# Reading a Nanobody Interface, One Mutation at a Time

Let's begin with the surface the binder covers. It is a mixed patch, built from neighboring strands and the loops beside them: basic in one area, greasy in another, with an acidic residue next to a proline at one edge. It belongs to a tRNA-binding domain-containing protein from Actinomycetota, and the binder is a nanobody.

No binding has been measured here: the structures and the effects of every mutation are computed, and whether any of these designs really binds is unknown. Residues are numbered sequentially along each chain shown, not by an antibody scheme.

Target sequence: MGVQESPGRLPDVAPADFARLDLRVGRIVEVRDFPTARRPAWRLTIDFGPTIGALTTSAQVTNYPRAELLGRLAIAAINLGVRQIGPVRSECLVLGAVDPDGVVTLLEVPEGTAIGLRIA

Starting binder sequence: QVKLQQSGGGLVQPGGSLRLSCAASESISRFNAVGWYRQAPGNQRELVATIYRSGRIIYADSVKGRFTISRDNAKNTVYLQMNNLEPGDTAVYYCNLEKRILVDTYEDYWGQGTQVTVSS

This is the structural model for those sequences.
């Protein structure tokens, strides 16, 4: 068996390609069970402020209890289109670091960071 | 596209052993998880064993102590050694490579299936 290693570097992309992603600060305002998920997951509603509104998604972050997620600031991509993930419509993608066991550590911003700010 | 070629399987008496192999056309070390699933007629496909990139291994309760999953990254091959087989192990066995695309999105690659029959 090989030892644990970080994944290899992905091919380069142009900076303009990265700039096309719309990454925003949002606040998790609802955490619902997702019992039919193939892998344990929460269904989340995330508020991105009045211009964008609230978007729904699912995230494999059940390593976080509901109480730790509710009210938490999160970073998400909002312009990947609506994606169907099993029975759930996914309108955004919450970002996190994924370890070799597949466990997600959510990205953070300091409390007080304005909802709706763009990440660049 | 990743191609998976399974080998092994067949008819065996209770208490017997079989070894399944699954060779991938790409490096298996790039995948989030590699594993084996099985499906008996009239049932849903179920997890048998999985190896994560970290080397962590998960077995279904019904096969613990009898089955051993392993991998050979140099040969891009995953194995399932099945000992002390029981009639309840009769199923089509599928190897699976799970590639994480996004935090919430996976691509699954399946082998063609290998019949294992344990005659009573």

On the target, Arg38, Arg39 and Arg83 supply positive charge. Leu93, Val94, Leu95, Val98 and Val104 supply the greasy area, and Pro100 and Asp101 form the edge. In the starting model, the binder's CDR2 sits over that edge, with Arg53 and Ser54 hydrogen-bonding there. Its CDR3 covers the rest: Glu98 pairs with target Arg39, Asp104 with Arg83 and Asp108 with Arg38, while Leu102 and Val103 rest on greasy side chains. This design is our first baseline.

## 1. Arg30→Glu + Val103→Thr

The first step changes binder residue 30 in CDR1 and residue 103 in CDR3. The pair ranks worse, so the starting design remains the baseline. Residue 30 has no lasting contact with the target in either form. Val103 sits against target Val104; Thr103 instead hydrogen-bonds to the backbone of Val94 and rests on Leu95 and Gly96. Perhaps the new hydrogen bond does not repay the lost greasy contact, but two mutations came together and neither can be blamed alone.

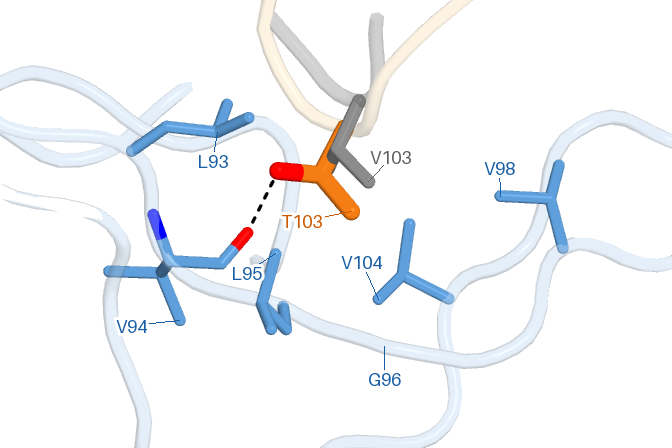
Close-up of Val103→Thr, old side chain gray and new one orange, with target residues including Val94, Leu95 and Val104 in blue. These views use one predicted model apiece and draw its polar contacts as dashes; the text follows the consensus of the predictions, so the two can differ.

## 2. Val103→Thr

Now the CDR3 mutation stands alone on the same baseline. It is computed to be unfavorable, and the baseline does not change. Valine is purely greasy; threonine is similar in size but carries a hydroxyl. For this variant the model gives no dependable placement of Thr103, so the contacts cannot tell us why it loses. What we do learn is that the mutation is expected to hurt in this background even without the change at residue 30.

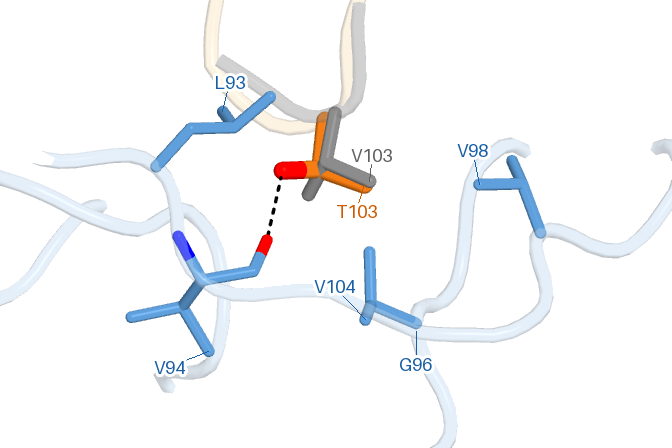
Close-up of Val103→Thr, with target residues Leu93, Val94, Gly96, Val98 and Val104.

## 3. Asn96→Glu

This step turns to the start of CDR3, where a neutral residue becomes an acidic one. It ranks far better than the baseline and becomes the new baseline. Asn96 lies loosely near target Arg38, and Glu96 lies just as loosely near Arg39. A negative charge beside two arginines is a plausible reason for the gain, although this model shows no firm pairing. Elsewhere, binder Asn32 gains a hydrogen bond to the backbone of Pro100 and settles against Pro100 and Asp101, while Tyr37 loses its hydrogen bond to Arg38.

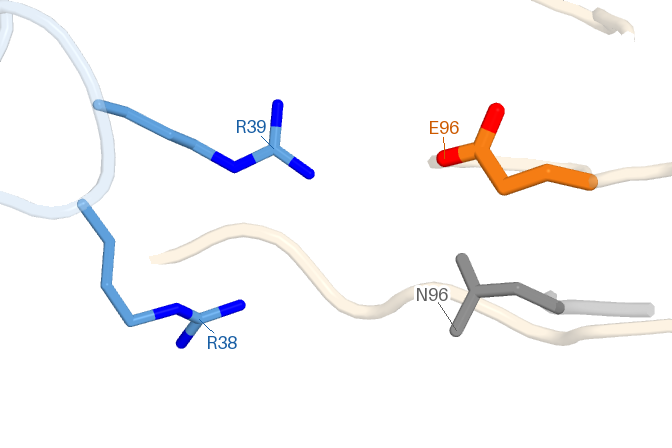
Close-up of Asn96→Glu, with target residues Arg38 and Arg39.

## 4. Val103→Thr + Thr105→Gln

With Glu96 in place, the step alters two nearby CDR3 residues. Together they are computed to be favorable, and the pair is carried forward as the new baseline. Thr103 keeps the backbone pairing with target Gln60 and the contacts with Val94, Leu95 and Val104. It loses Ala59 but adds a hydrogen bond to the backbone of Val94. Residue 105 stays loosely near Gln60 and Arg83 in both forms. The added hydrogen bond may help, yet the credit cannot be divided: Thr103 lost in the earlier background, and Gln105 has not been seen alone.

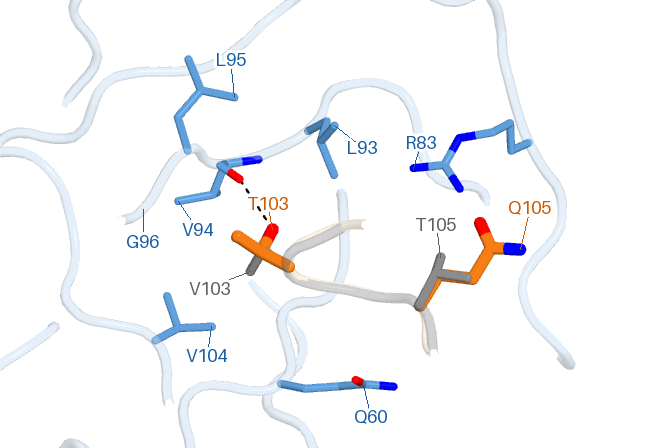
Close-up of Val103→Thr + Thr105→Gln, with target residues including Gln60, Arg83, Val94 and Val104.

## 5. Gln105→Ser + Tyr106→Glu

Next come two neighbors near the end of CDR3. The pair ranks far worse, and the baseline stays. Tyr106 lies against target Arg39 and hydrogen-bonds to the backbone of Gly102; Glu106 rests on Ile85 instead. Ser105 keeps only a loose approach to Arg83. Asn32 also loses its contacts with Pro100 and Asp101, so the damage reaches beyond the mutated residues. Losing the large aromatic side chain at 106 is a likely contributor, though the pair does not isolate it.

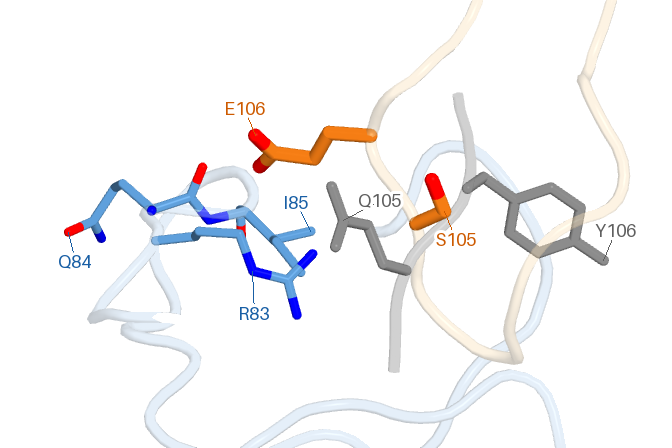
Close-up of Gln105→Ser + Tyr106→Glu, the old binder laid onto the new pose, with target residues Arg83, Gln84 and Ile85.

## 6. Glu96→Met

We return to residue 96, swapping an acid for a greasy side chain. The mutation is computed to be highly unfavorable, and the baseline is kept. In the current baseline, Glu96 forms a salt bridge with target Arg39. Met96 has no lasting contact with the target at all. The simplest inference is charge: methionine cannot pair with an arginine as glutamate does.

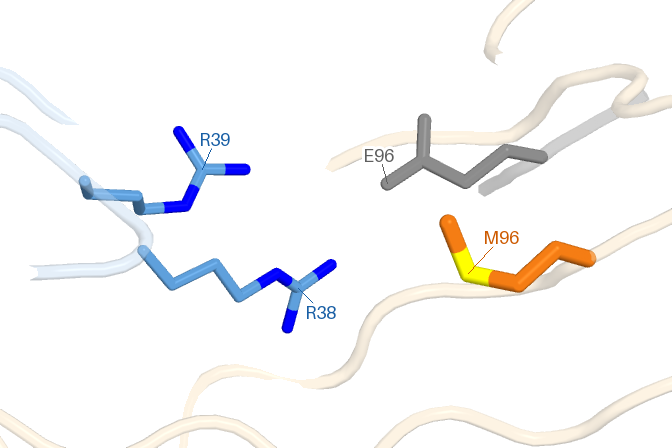
Close-up of Glu96→Met, with target residues Arg38 and Arg39.

## 7. Asp108→Gln

Another acid facing the same arginines, this one at the far end of CDR3, becomes neutral. The result is nearly level with the baseline, which is not replaced. Asp108 makes salt bridges with target Arg38 and Arg39, while Gln108 only hovers near Arg39. Asn32 also loses its contact with Pro100. So visible salt bridges vanish with little predicted cost; perhaps the other acids nearby already answer much of this positive charge.

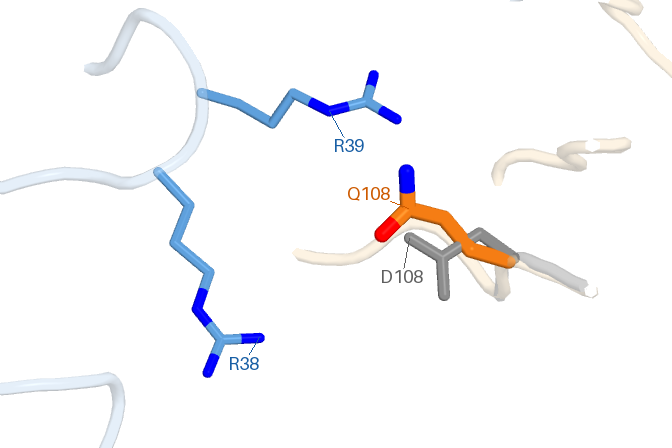
Close-up of Asp108→Gln, with target residues Arg38 and Arg39.

## 8. Phe31→Ile

In CDR1, an aromatic side chain gives way to a smaller, branched greasy one. This ranks far worse, and the baseline holds. Phe31 only grazes target Pro100, and the model does not place Ile31 dependably. The contacts therefore do not explain so large a predicted loss. They show only that a residue with little direct contact can still matter to the computed outcome.

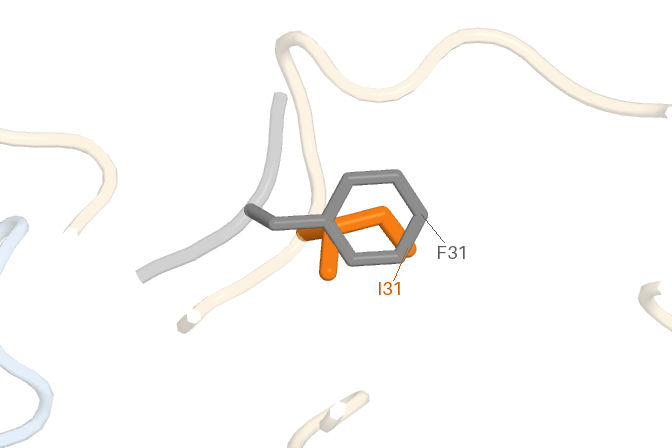
Close-up of Phe31→Ile, with no target residue close enough to be drawn.

## 9. Tyr52→Arg + Tyr106→Ser

This step replaces two tyrosines, one in CDR2 and one in CDR3. It is expected to hurt badly, and the baseline is unchanged. Arg52 still rests on target Asp101 and adds a hydrogen bond to its backbone, but binder Arg56 loses its salt bridge with that same Asp101. Ser106 hydrogen-bonds to Gln60, giving up Arg39 and Gly102. Serine is much smaller than tyrosine, which may leave Arg39 poorly covered, but the two mutations are not separated.

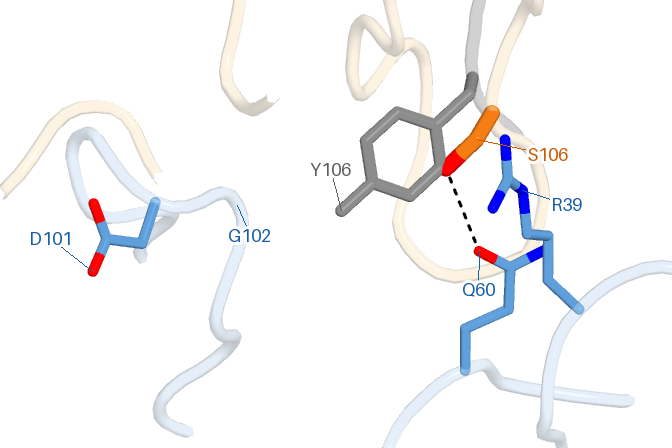
Close-up of Tyr106→Ser, with target residues Arg39, Gln60, Asp101 and Gly102.

## 10. Arg100→His

In the middle of CDR3, a long basic side chain becomes a shorter ring. The mutation ranks far worse, so we keep the baseline. Arg100 hydrogen-bonds to target Gln60 and to the backbone of Gly102, and lies along Val98, Gly102 and Val104. His100 holds no lasting contact, and the whole binder shifts. Asn32 loses its place at Pro100 and Asp101 too. Histidine's shorter reach is a reasonable explanation.

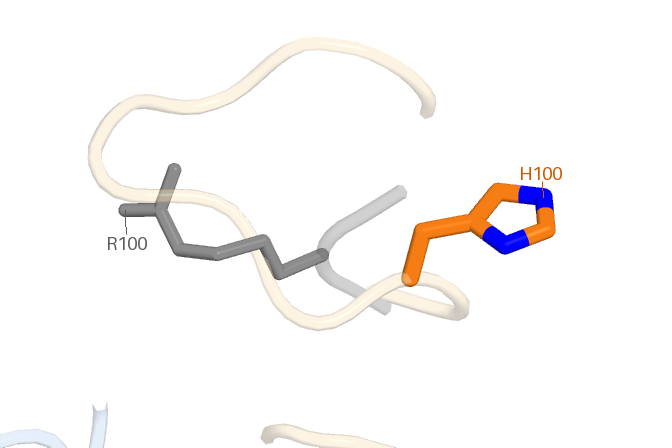
Close-up of Arg100→His, the old binder laid onto the new pose, with no target residue close enough to be drawn.

## 11. Asp104→Gly

Here the mutation removes an entire side chain from CDR3. It is computed to be strongly unfavorable, and the baseline stands. Asp104 forms a salt bridge with target Arg83, and its backbone hydrogen-bonds to Gln60. Gly104 has no dependable placement in the model. Glycine has no charge to offer Arg83, which is the likeliest source of the loss.

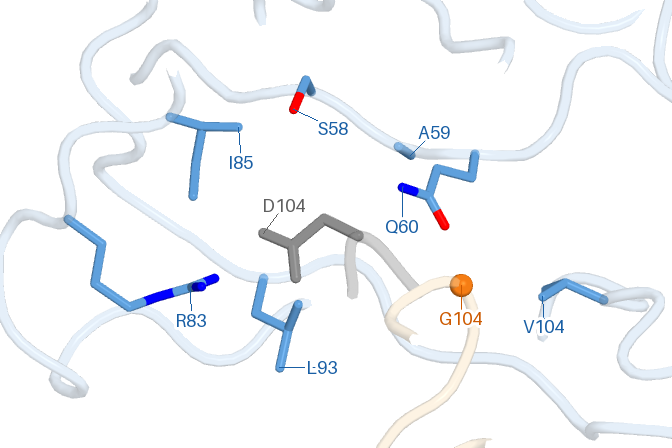
Close-up of Asp104→Gly, the variant laid onto the earlier design's pose, with target residues including Gln60, Arg83 and Ile85.

## 12. Tyr52→Arg + Ser54→Asn

Both mutations in this step fall in CDR2, above the target's acidic edge. The pair ranks far worse and is not carried forward. Tyr52 rests on target Asp101, and Ser54 hydrogen-bonds to Asp101 through both its backbone and its side chain. Neither replacement is placed dependably. Arginine could in principle attract an aspartate, so charge alone does not account for the result, and the contacts do not say which mutation does the harm.

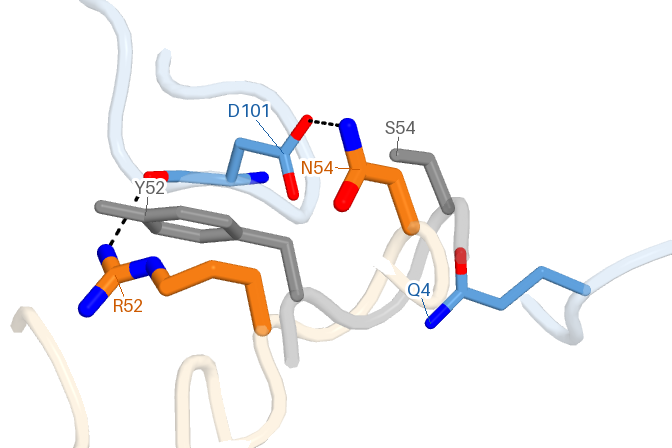
Close-up of Tyr52→Arg + Ser54→Asn, with target residues Gln4 and Asp101.

## 13. Asn32→Leu

In CDR1, a polar side chain becomes a greasy one of similar size. This is expected to hurt severely, and the baseline remains. Leu32 still touches target Pro100, Asp101 and Gly102, but the hydrogen bond from Asn32 to the backbone of Pro100 is gone, and leucine's side chain cannot form one. In CDR2, Arg53 loses its hydrogen bonds to Glu5 and Asp101, and Ser54 loses its backbone one to Asp101. Touching the edge is apparently not enough.

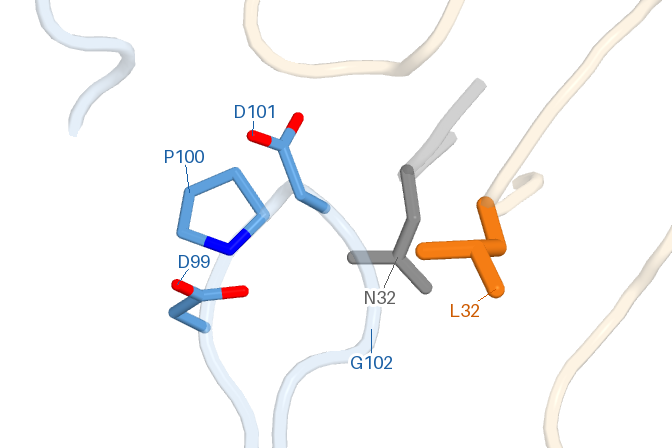
Close-up of Asn32→Leu, with target residues Asp99, Pro100, Asp101 and Gly102.

## 14. Asp104→Asn

Residue 104 returns, this time with a change that nearly preserves size but removes the charge. It ranks far worse, and the baseline is retained. The contacts at stake are again the salt bridge with target Arg83 and the backbone hydrogen bond to Gln60. The model cannot settle Asn104. Since asparagine is so close to aspartate in size, the missing negative charge is the natural suspect.

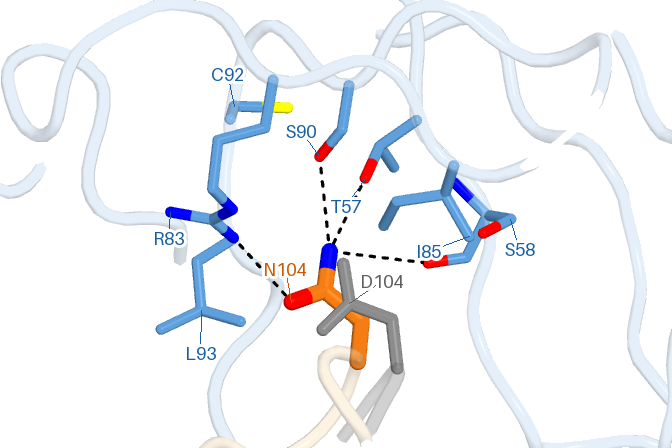
Close-up of Asp104→Asn, with target residues including Ser58, Arg83, Ile85 and Ser90.

## 15. Thr103→Ala

This step trims residue 103 to a small side chain without a hydroxyl. The mutation is computed to be very unfavorable, and the baseline does not move. Thr103 hydrogen-bonds to the backbone of target Val94, pairs through its own backbone with Gln60, and lies against Val94, Leu95 and Val104. Ala103 keeps only loose approaches. Tyr106 gains contact with Gln60, but Asn32 loses its hold on Pro100 and Asp101. Alanine probably offers too little here, in both size and polarity.

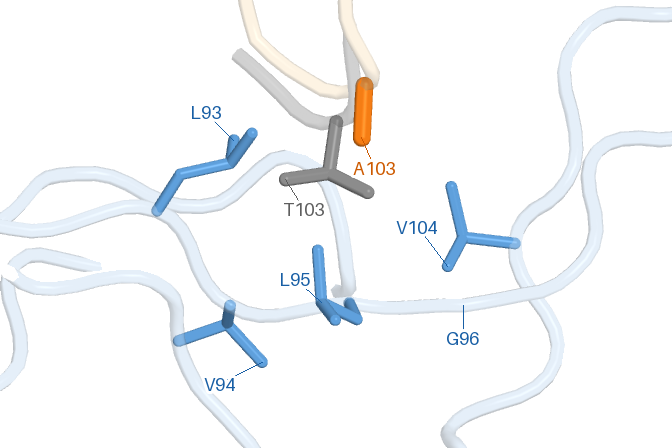
Close-up of Thr103→Ala, with target residues Leu93, Val94, Leu95, Gly96 and Val104.

## 16. Tyr52→Arg + Asp104→His

One mutation lies in CDR2 and the other in CDR3. Together they rank far worse, leaving the baseline in place. Tyr52 gives up its contact with target Asp101, and Asp104 its salt bridge with Arg83; neither new side chain is placed dependably. Histidine cannot supply the negative charge that suits Arg83, though the change at 52 may share the blame.

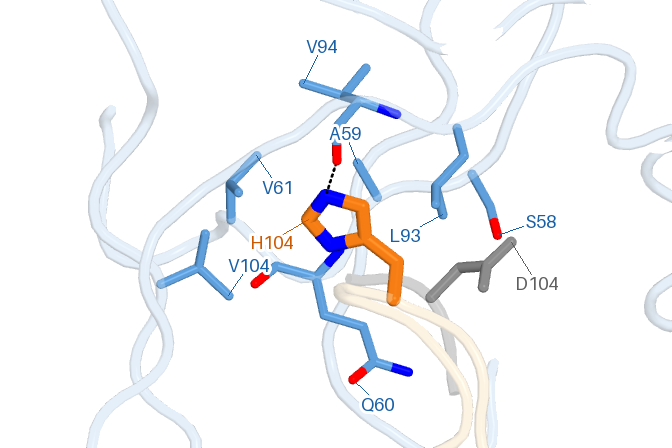
Close-up of Asp104→His, with target residues including Ala59, Gln60, Leu93 and Val104.

## 17. Gln105→Ser + Tyr106→Ser

Two adjacent CDR3 residues both become serine. The pair is expected to hurt greatly, and the baseline persists. Ser105 and Ser106 each lie only loosely near target Gln60, whereas Tyr106 covers Arg39 and hydrogen-bonds to the backbone of Gly102. Arg100 also loses contact with Val104. As before, a missing aromatic side chain at 106 fits the result, without proving that 105 is blameless.

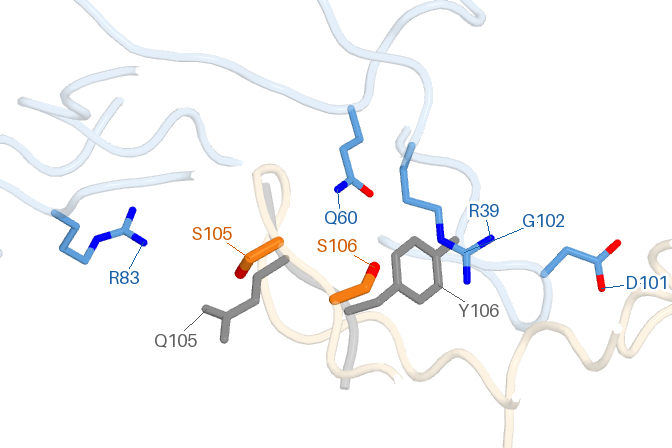
Close-up of Gln105→Ser + Tyr106→Ser, with target residues Arg39, Gln60, Arg83, Asp101 and Gly102.

## 18. Asn32→Ser

Residue 32 now receives a smaller side chain that is still polar. It ranks worse, and the baseline stays. Ser32 rests on target Asp101 but loses the hydrogen bond to the backbone of Pro100 and the contacts with Pro100 and Gly102. Arg56 gives up its salt bridge with Asp101 as well. Serine may simply be too short to do asparagine's work.

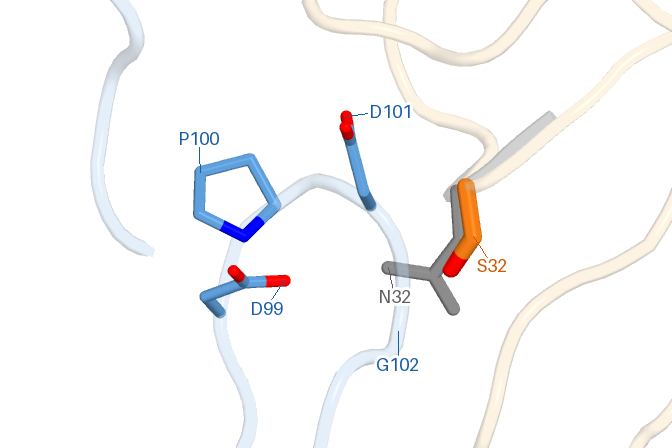
Close-up of Asn32→Ser, with target residues Asp99, Pro100, Asp101 and Gly102.

## What this target wants from a binder

The overall best is the baseline set by Val103→Thr + Thr105→Gln on top of Asn96→Glu. It is predicted to be far better than the starting design.

Final binder sequence: QVKLQQSGGGLVQPGGSLRLSCAASESISRFNAVGWYRQAPGNQRELVATIYRSGRIIYADSVKGRFTISRDNAKNTVYLQMNNLEPGDTAVYYCELEKRILTDQYEDYWGQGTQVTVSS

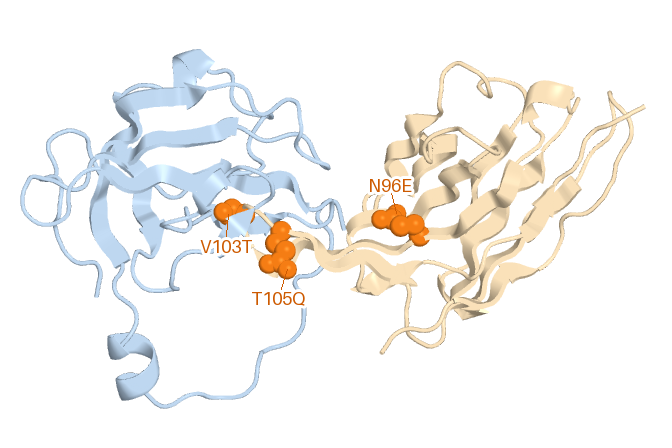
The whole final complex, target pale blue and binder pale orange, with the side chains that differ from the start as orange spheres.

The predictions favor negative charge facing the target's arginines, but position matters. Glutamate at 96 suits Arg39, and aspartate at 104 suits Arg83; every replacement tried at 104 loses, one of them alongside another mutation. At 108, the acid looks nearly dispensable.

In the middle of CDR3, they favor a long arginine at 100, reaching Gln60 and Gly102. At 103, threonine is favored in the final setting, where alanine fails, but it fell short in the starting one. Its value depends on its surroundings, and the share owed to Gln105 is unresolved.

At the Pro100 and Asp101 edge, asparagine at 32 is favored for combining size with polarity; leucine and serine each fall short. Tyrosines at 52 and 106 look worth keeping, though both were tested only in pairs, as was Ser54. Phe31 also looks worth keeping, for reasons the contacts do not reveal.

What the predictions advise against is neutralizing the acids at 96 or 104, shortening Arg100, or trading Asn32 for mere greasy contact.